# Reading substitutions in an antibody Fv against HesB

The target is the Fe-S cluster assembly protein HesB: MLTLTENASMAVKSIVEQVPDAPQGGLRIRDTGSAETGFELGVSPQPETTDAVVEVEGARVFLDAGAALALDDKILDAQMEQDGSVRFALAVQG

The starting Fv, numbered sequentially along each of VH and VL: VH: EVTLKESGPALVKPTQTLTLTCTFSGFSDEYTIPIDGWIRQPPGKALEWLANIAGYNYKRYNPSLKNRLTISKDTSKNQVVLTMTNMDPVDTATYYCARLGMFGGGVWGQGTMVTVSS VL: DIQMTQSPSSLSASVGDRVTITCLASEDIDNRLAWYQQKPGKAPKLLIYAASNLQSGVPSRFSGSGSGTDYTLTISSLQPEDFATYYCQQYLSGTSTFGGGTKVEIK

Modelled complex:
């Protein structure tokens, strides 16, 4: 199961603030099916019916079936950029 | 180092649909959630926000125009597309695309002038 | 729907003057406010984000302050290149609303 660092949990909550009236909102990770483009990140007010849901201290991440499988052994981390944007990164658990 | 360029018609007739494409170039980090948007400015007037898209899928529209606007993103082509239906002479403006970021706008295109007239 | 009221709409000033521009939001925007400079024929340029953070490459004579609904851009000592139109922008909840602009003109 995908795990989140403290930085990632804080970043996900900050991003989901852009989804008004959606207390169950989260970061969505979609597997594009292309090794070249990999995964796409978005924001969703709710998970799709078949999404896996990872929730850590109020931060929610929604994973489509491909992402759930591929990221099962990964850690989601985040860091703040100088321009105030957020960059996510994936690492292996362990 | 990301740059943005608007493309589309310079002249549109009333009632037609305007389609504008913003193309991103330069290095882009695939593990970010940019907010990409469209803003217009009629000659001599204030900036008016039209639409934003966060990541690949989350769309927000100016409420006064939302029935006329569609924004979409094609990450494989590095493009954000705006469609605006039922154009009218009052919609004559310079149209900008921008990467607005989670904390405000950082990078803007140079703008494209769209004139709506018969 | 968040409205931004920017004042004044224009002002005249001399090189070296202290200039203050204000924006009022119709509701609390939690410091989700940016300031832009725009010169004729050019795209807007970001000066300040998150109410008070200076964008890289922007001179330190520009500063932002405020919280809640009330925000201020200050130019401590106006320079010839600062004659432009300035806009505030709220960006709460993935939306963007711009103020009406403030034209800063040479006296």
């Amino acid at each position: 199961m995908l795990t989140l660092t403290e930085n990632a949990s804080m970043a996900v909550k900050s991003i989901v603030e852009q989804v008004p009236d959606a207390p169950q909102g989260g970061l969505r990770i979609r597997d594009t099916g292309s090794a070249e483009t990999g995964f796409e990140l978005g924001v969703s007010p709710q998970p799709e019916t078949t999404d896996a849901v990872v929730e850590v201290e109020g931060a929610r991440v929604f994973l489509d079936a491909g992402a759930a499988l591929a990221l099962d052994d990964k850690i989601l981390d985040a860091q703040m950029e100088q321009d105030g944007s957020v960059r996510f990164a994936l690492a292996v658990q362990g | 180092e990301v740059t943005l360029k608007e493309s589309g018609p310079a002249l549109v007739k009333p009632t037609q649909t305007l389609t504008l494409t913003c193309t991103f170039s330069g290095f882009s980090d695939e593990y970010t959630i940019p907010i990409d948007g469209w803003i217009r400015q009629p000659p001599g007037k204030a900036l008016e926000w039209l639409a934003n898209i966060a990541g690949y899928n989350y769309k927000r529209y100016n409420p006064s125009l939302k029935n006329r606007l569609t924004i979409s993103k094609d990450t494989s082509k590095n493009q954000v597309v705006l469609t605006m239906t039922n154009m009218d002479p009052v919609d004559t403006a310079t149209y900008y695309c921008a990467r607005l970021g989670m904390f405000g706008g950082g990078v803007w295109g140079q703008g494209t002038m769209v004139t709506v007239s018969s | 729907d968040i409205q931004m009221t920017q004042s004044p709409s224009s002002l005249s000033a001399s090189v070296g003057d202290r200039v203050t521009i204000t924006c009022l939001a119709s509701e609390d925007i939690d410091n989700r406010l940016a300031w832009y400079q725009q010169k004729p024929g050019k795209a807007p340029k970001l000066l300040i984000y998150a109410a008070s953070n200076l964008q890289s490459g922007v001179p330190s004579r520009f500063s932002g302050s405020g919280s809640g609904t009330d925000y201020t851009l200050t130019i401590s000592s106006l320079q010839p290149e600062d004659f432009a139109t300035y806009y505030c922008q709220q960006y709460l909840s993935g939306t963007s609303t711009f103020g009406g602009g403030t034209k800063v003109e040479i006296k």

Every structure and outcome here is a computed prediction, not a measurement.

## Step 1: VH Y58R

With the starting sequence as the parent, VH Y58R sharply lowers predicted affinity for HesB. In CDR-H2, Y58 rests against target V19, whereas the arginine variant cannot be placed reliably. A flexible, charged side chain is probably a poor substitute for a ring beside this hydrophobic residue. The parent sequence stays unchanged.

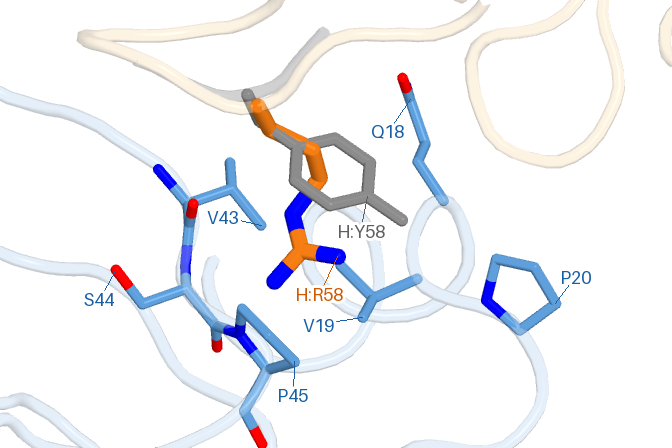
VH Y58R is overlaid on the parent pose near target V19 and V43, with the old side chain gray, the new one orange and target residues blue. Each close-up shows one of several predicted models, with close polar atoms joined by dashes; some don't hold up in repeat predictions, and the text doesn't count them.

## Step 2: VL S93Y

For VL S93Y, predicted binding is higher. The CDR-L3 serine contacts only target P20, while tyrosine keeps that contact and also reaches Q18 on the adjoining helix. Aromatic rings pack well against proline, and the broader contact plausibly explains the gain. VL Y93 joins the parent sequence.

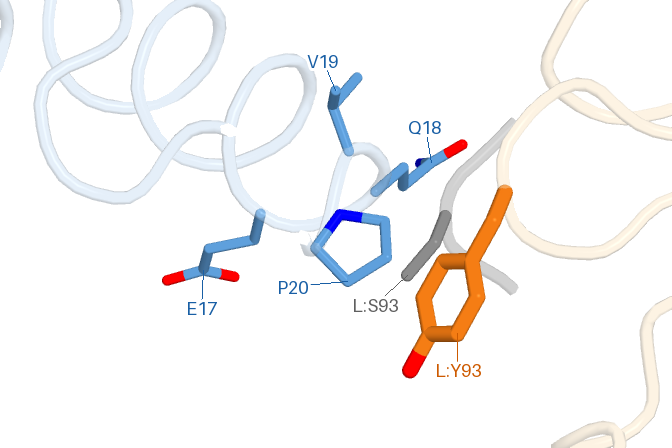
VL S93Y is shown beside target E17, Q18, V19 and P20.

## Step 3: VH M102R and F103T

Following VH M102R and F103T, HesB is expected to be bound far worse than by the parent sequence. In CDR-H3, M102 lies against target I15 and Q18, and F103 covers target G84, S85 and V86. The variant has no dependable binding pose. Burying a charge or losing nonpolar surface could be responsible, but the two effects cannot be separated. Neither substitution is kept.

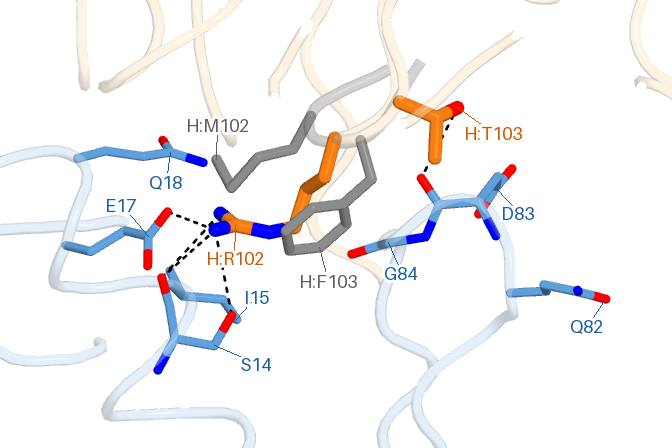
VH M102R and F103T appear with target I15, Q18, D83 and G84.

## Step 4: VH Y56F

Relative to the parent sequence, VH Y56F greatly lowers modelled affinity. This CDR-H2 tyrosine hydrogen bonds to target R28, lies across R30, E40, L41 and G42, and pairs its backbone with that of L41. Phenylalanine lacks only the hydroxyl, yet the variant's placement becomes uncertain. This suggests that the ring needs its polar tip among these charged residues. Y56 stays.

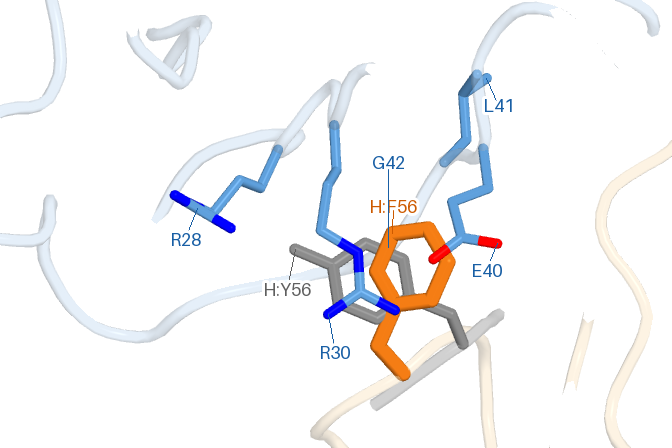
VH Y56F is superimposed on the parent pose beside target R28, R30 and E40.

## Step 5: VH Y56P

For VH Y56P, computed binding is much lower, and no trustworthy pose emerges. Proline removes both the hydroxyl that can bond to target R28 and the ring that covers the neighbouring strand residues. It also restricts the backbone and has no amide hydrogen, which may disturb pairing with target L41. The substitution is dropped.

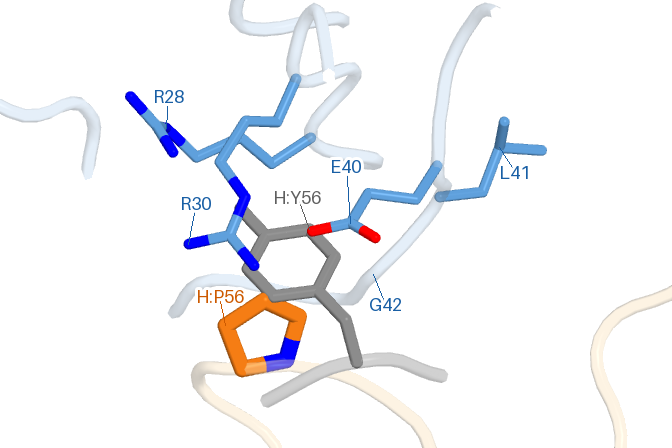
VH Y56P is laid onto the parent pose near target R28, L41 and G42.

## Step 6: VH Y58I

Following VH Y58I, the Fv is predicted to bind far more weakly than the parent sequence. Isoleucine might seem a natural partner for target V19, which the tyrosine touches, but the variant's position on HesB is unresolved. Together with Y58R, this suggests that tyrosine's shape or hydroxyl matters beyond simple hydrophobicity. Y58 remains.

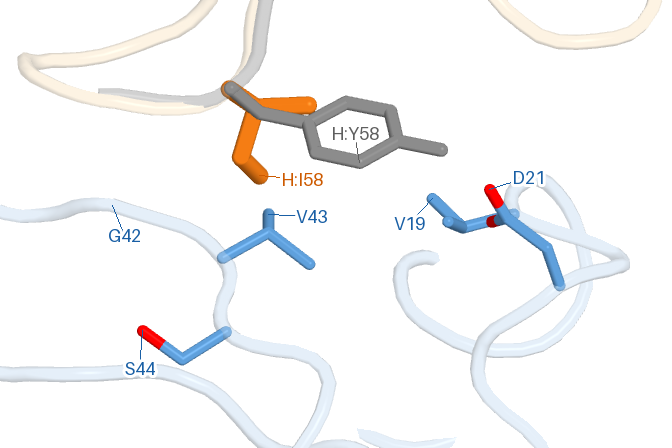
VH Y58I is overlaid on the parent pose near target V19, V43 and S44.

## Step 7: VL R32H

Against the parent baseline, VL R32H steeply lowers predicted affinity. This CDR-L1 arginine only grazes target Q18 in the parent, and the histidine variant yields no reliable pose, so the contacts do not explain the size of the loss. In the starting model, however, R32 forms a salt bridge with target E17, hinting that its length and charge are useful. R32 is retained.

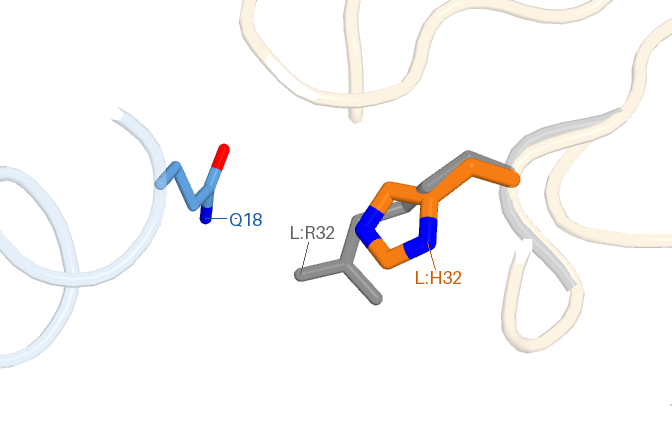
VL R32H is placed on the parent pose beside target Q18.

## Step 8: VH A54L

For VH A54L, modelled binding is higher. Alanine at this CDR-H2 position makes no consistent contact, while leucine extends to target Q18. The larger side chain probably fills spare space against the helix, outweighing the loss of contact between VH F103 and target S85. VH L54 is carried forward.

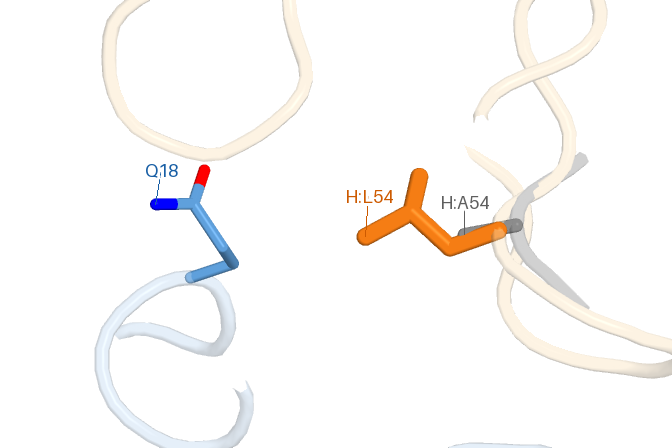
VH A54L is shown with target Q18.

## Step 9: VL Y49L and Y93V

Following VL Y49L and Y93V, HesB is expected to be bound less well than by the parent sequence. Framework position 49 has no persistent target contact in either the parent or the variant. At position 93, tyrosine's packing against target Q18 and P20 gives way to glancing contacts with E17, Q18 and P20. That may contribute, although an indirect effect of Y49L cannot be excluded. Both tyrosines stay.

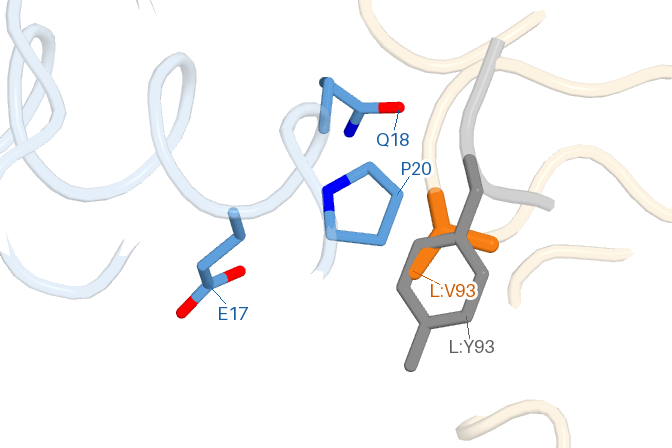
VL Y93V appears beside target E17, Q18 and P20.

## Step 10: VH G55I

Compared with the parent sequence, VH G55I greatly lowers computed affinity. The CDR-H2 glycine skims target L41 and G42. Isoleucine instead contacts target Q18, with a backbone hydrogen bond, and the Fv shifts. VH T32, I35 and Y56 gain contacts with target S85, Q18 and V19, respectively, but VH Y31 loses its backbone bond to target F88 and its packing against F39 and L90. The original pose apparently has little room for bulk here, so G55 stays.

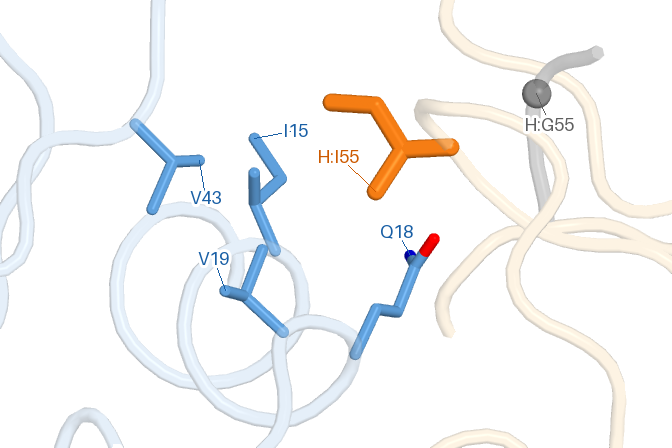
VH G55I is shown near target I15, Q18 and V19, with the parent laid onto the new pose.

## Step 11: VH Y58D

For VH Y58D, predicted binding is far lower. Where tyrosine packs against target V19, aspartate only brushes V19 and V43. A short, charged side chain is probably costly beside these valines. VH R60 gains a hydrogen bond to the target Q18 backbone and VH T75 gains packing against target E40, but these evidently do not compensate. Y58 is kept.

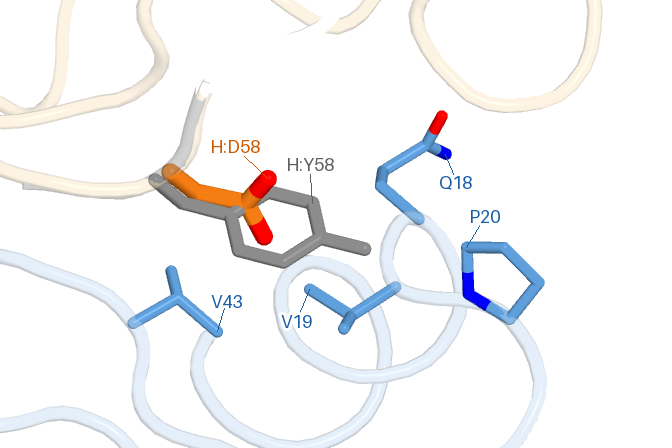
VH Y58D appears with target Q18, V19, P20 and V43.

## Step 12: VH P34S and F103V

Following VH P34S and F103V, HesB is predicted to be bound far better than by the parent sequence. In CDR-H1, serine meets target S85, where proline had no lasting contact. In CDR-H3, valine keeps phenylalanine's contact with target M80 but gives up S14 and G84.

Elsewhere, VH I35 now reaches target Q18, VH L54 reaches target V43, and VH Y58 hydrogen bonds to the target Q18 backbone. A freer CDR-H1 and a slimmer CDR-H3 may let the Fv settle more closely, though neither substitution can be credited alone. Both enter the parent sequence.

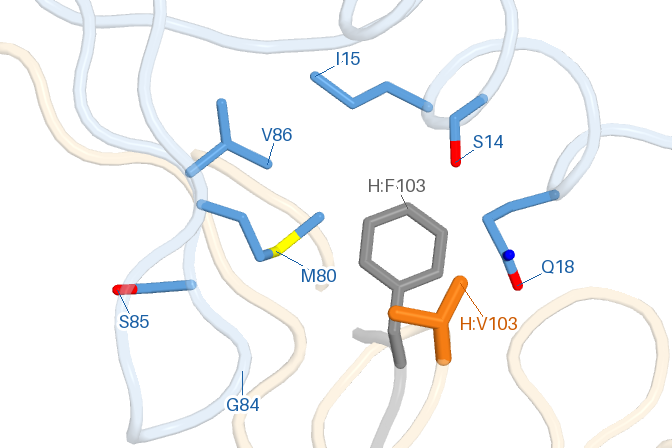
VH F103V is shown among target S14, M80, G84 and V86.

## Step 13: VH S34K

With the updated parent as the baseline, VH S34K sharply lowers expected affinity. Lysine still touches target S85, but target Q18 loses both its packing with VH I35 and its backbone hydrogen bond with VH Y58. The long, charged side chain may prevent the close fit that serine allows. S34 stays.

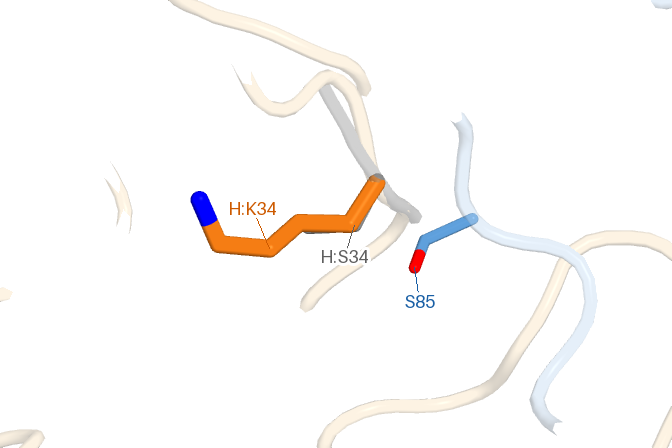
VH S34K is shown beside target S85.

## Step 14: VL L92S and Y93G

For VL L92S with Y93G, computed binding is lower. Position 92 makes no regular target contact in either form, while glycine at 93 retains only a trace of tyrosine's packing against target Q18 and P20. The target Q18 backbone gains a hydrogen bond with the VL G94 backbone but loses the one with VH Y58. Reduced packing or a looser CDR-L3 could explain the decline, with either substitution contributing. Neither is kept.

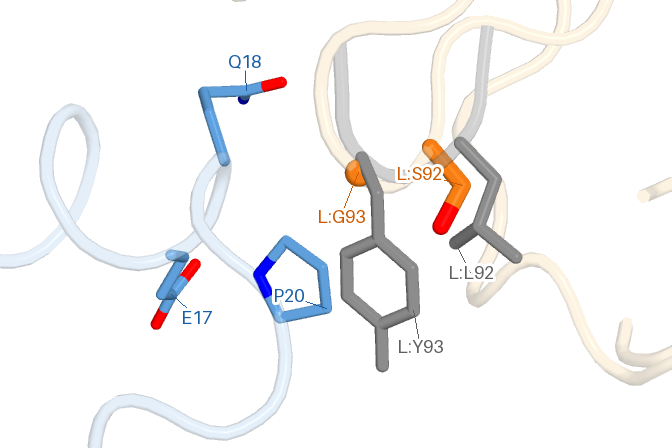
VL L92S and Y93G appear near target E17, Q18 and P20.

## Step 15: VH Y31F

Following VH Y31F, HesB is expected to be bound about as well as by the parent sequence. In CDR-H1, phenylalanine preserves the packing against target F39, F88 and L90 and the backbone bond with F88. It also touches target I29 and L41, without clear benefit. The hydroxyl therefore seems dispensable in this hydrophobic patch, unlike that of VH Y56. The parent keeps Y31.

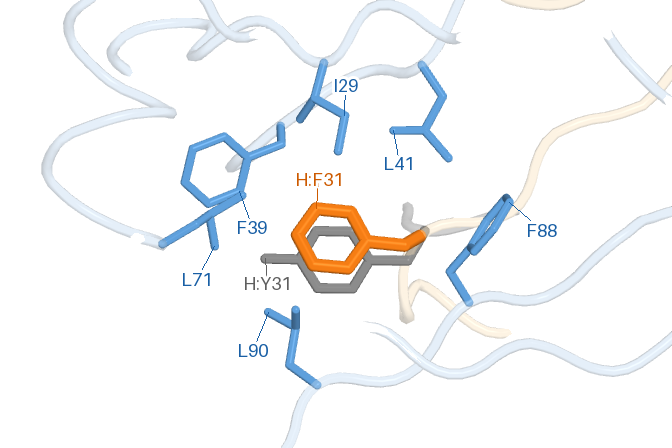
VH Y31F is shown among target I29, F39, L41, F88 and L90.

## The resulting design and what HesB favors

The best design combines VL S93Y with VH P34S, A54L and F103V. It has a confidently modelled interface and is predicted to bind far better than the starting Fv.

Its sequence is: VH: EVTLKESGPALVKPTQTLTLTCTFSGFSDEYTISIDGWIRQPPGKALEWLANILGYNYKRYNPSLKNRLTISKDTSKNQVVLTMTNMDPVDTATYYCARLGMVGGGVWGQGTMVTVSS VL: DIQMTQSPSSLSASVGDRVTITCLASEDIDNRLAWYQQKPGKAPKLLIYAASNLQSGVPSRFSGSGSGTDYTLTISSLQPEDFATYYCQQYLYGTSTFGGGTKVEIK

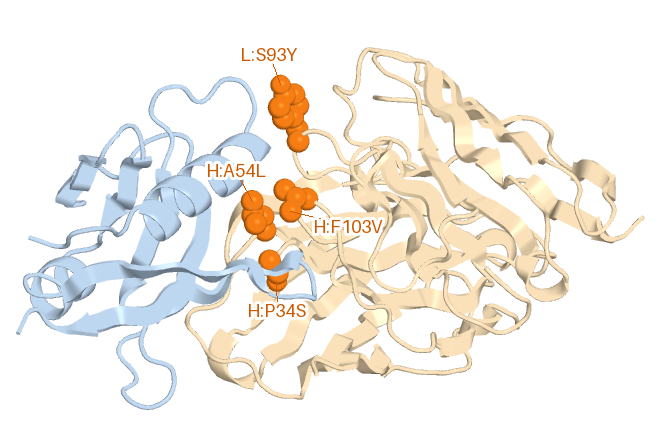
The whole complex shows HesB in pale blue and the Fv in pale orange, with side chains that differ from the start as orange spheres.

Along the target's strands, the predictions favor hydrophobic packing combined with backbone pairing. An aromatic ring at VH 31 covers target F39, F88 and L90, while VH I33 packs against target I15, L41 and F88 and pairs with the V86 backbone. VH 56 favors tyrosine, which bonds to target R28 and L41.

Around target I15 to P20, the models favor tyrosines at VH 58 and VL 93 and leucine at VH 54, alongside the nonpolar VH M102. A compact pairing of VH S34 and V103 suits target S85 and M80. Salt bridges join VL R32 to target E17 and VH R99 to target D83.

The predictions argue against bulk at VH 55, lysine at VH 34, histidine at VL 32, the VH R102 and T103 combination, and replacing either CDR-H2 tyrosine. Added contacts appear most useful when they leave the pairing along the target's strands intact.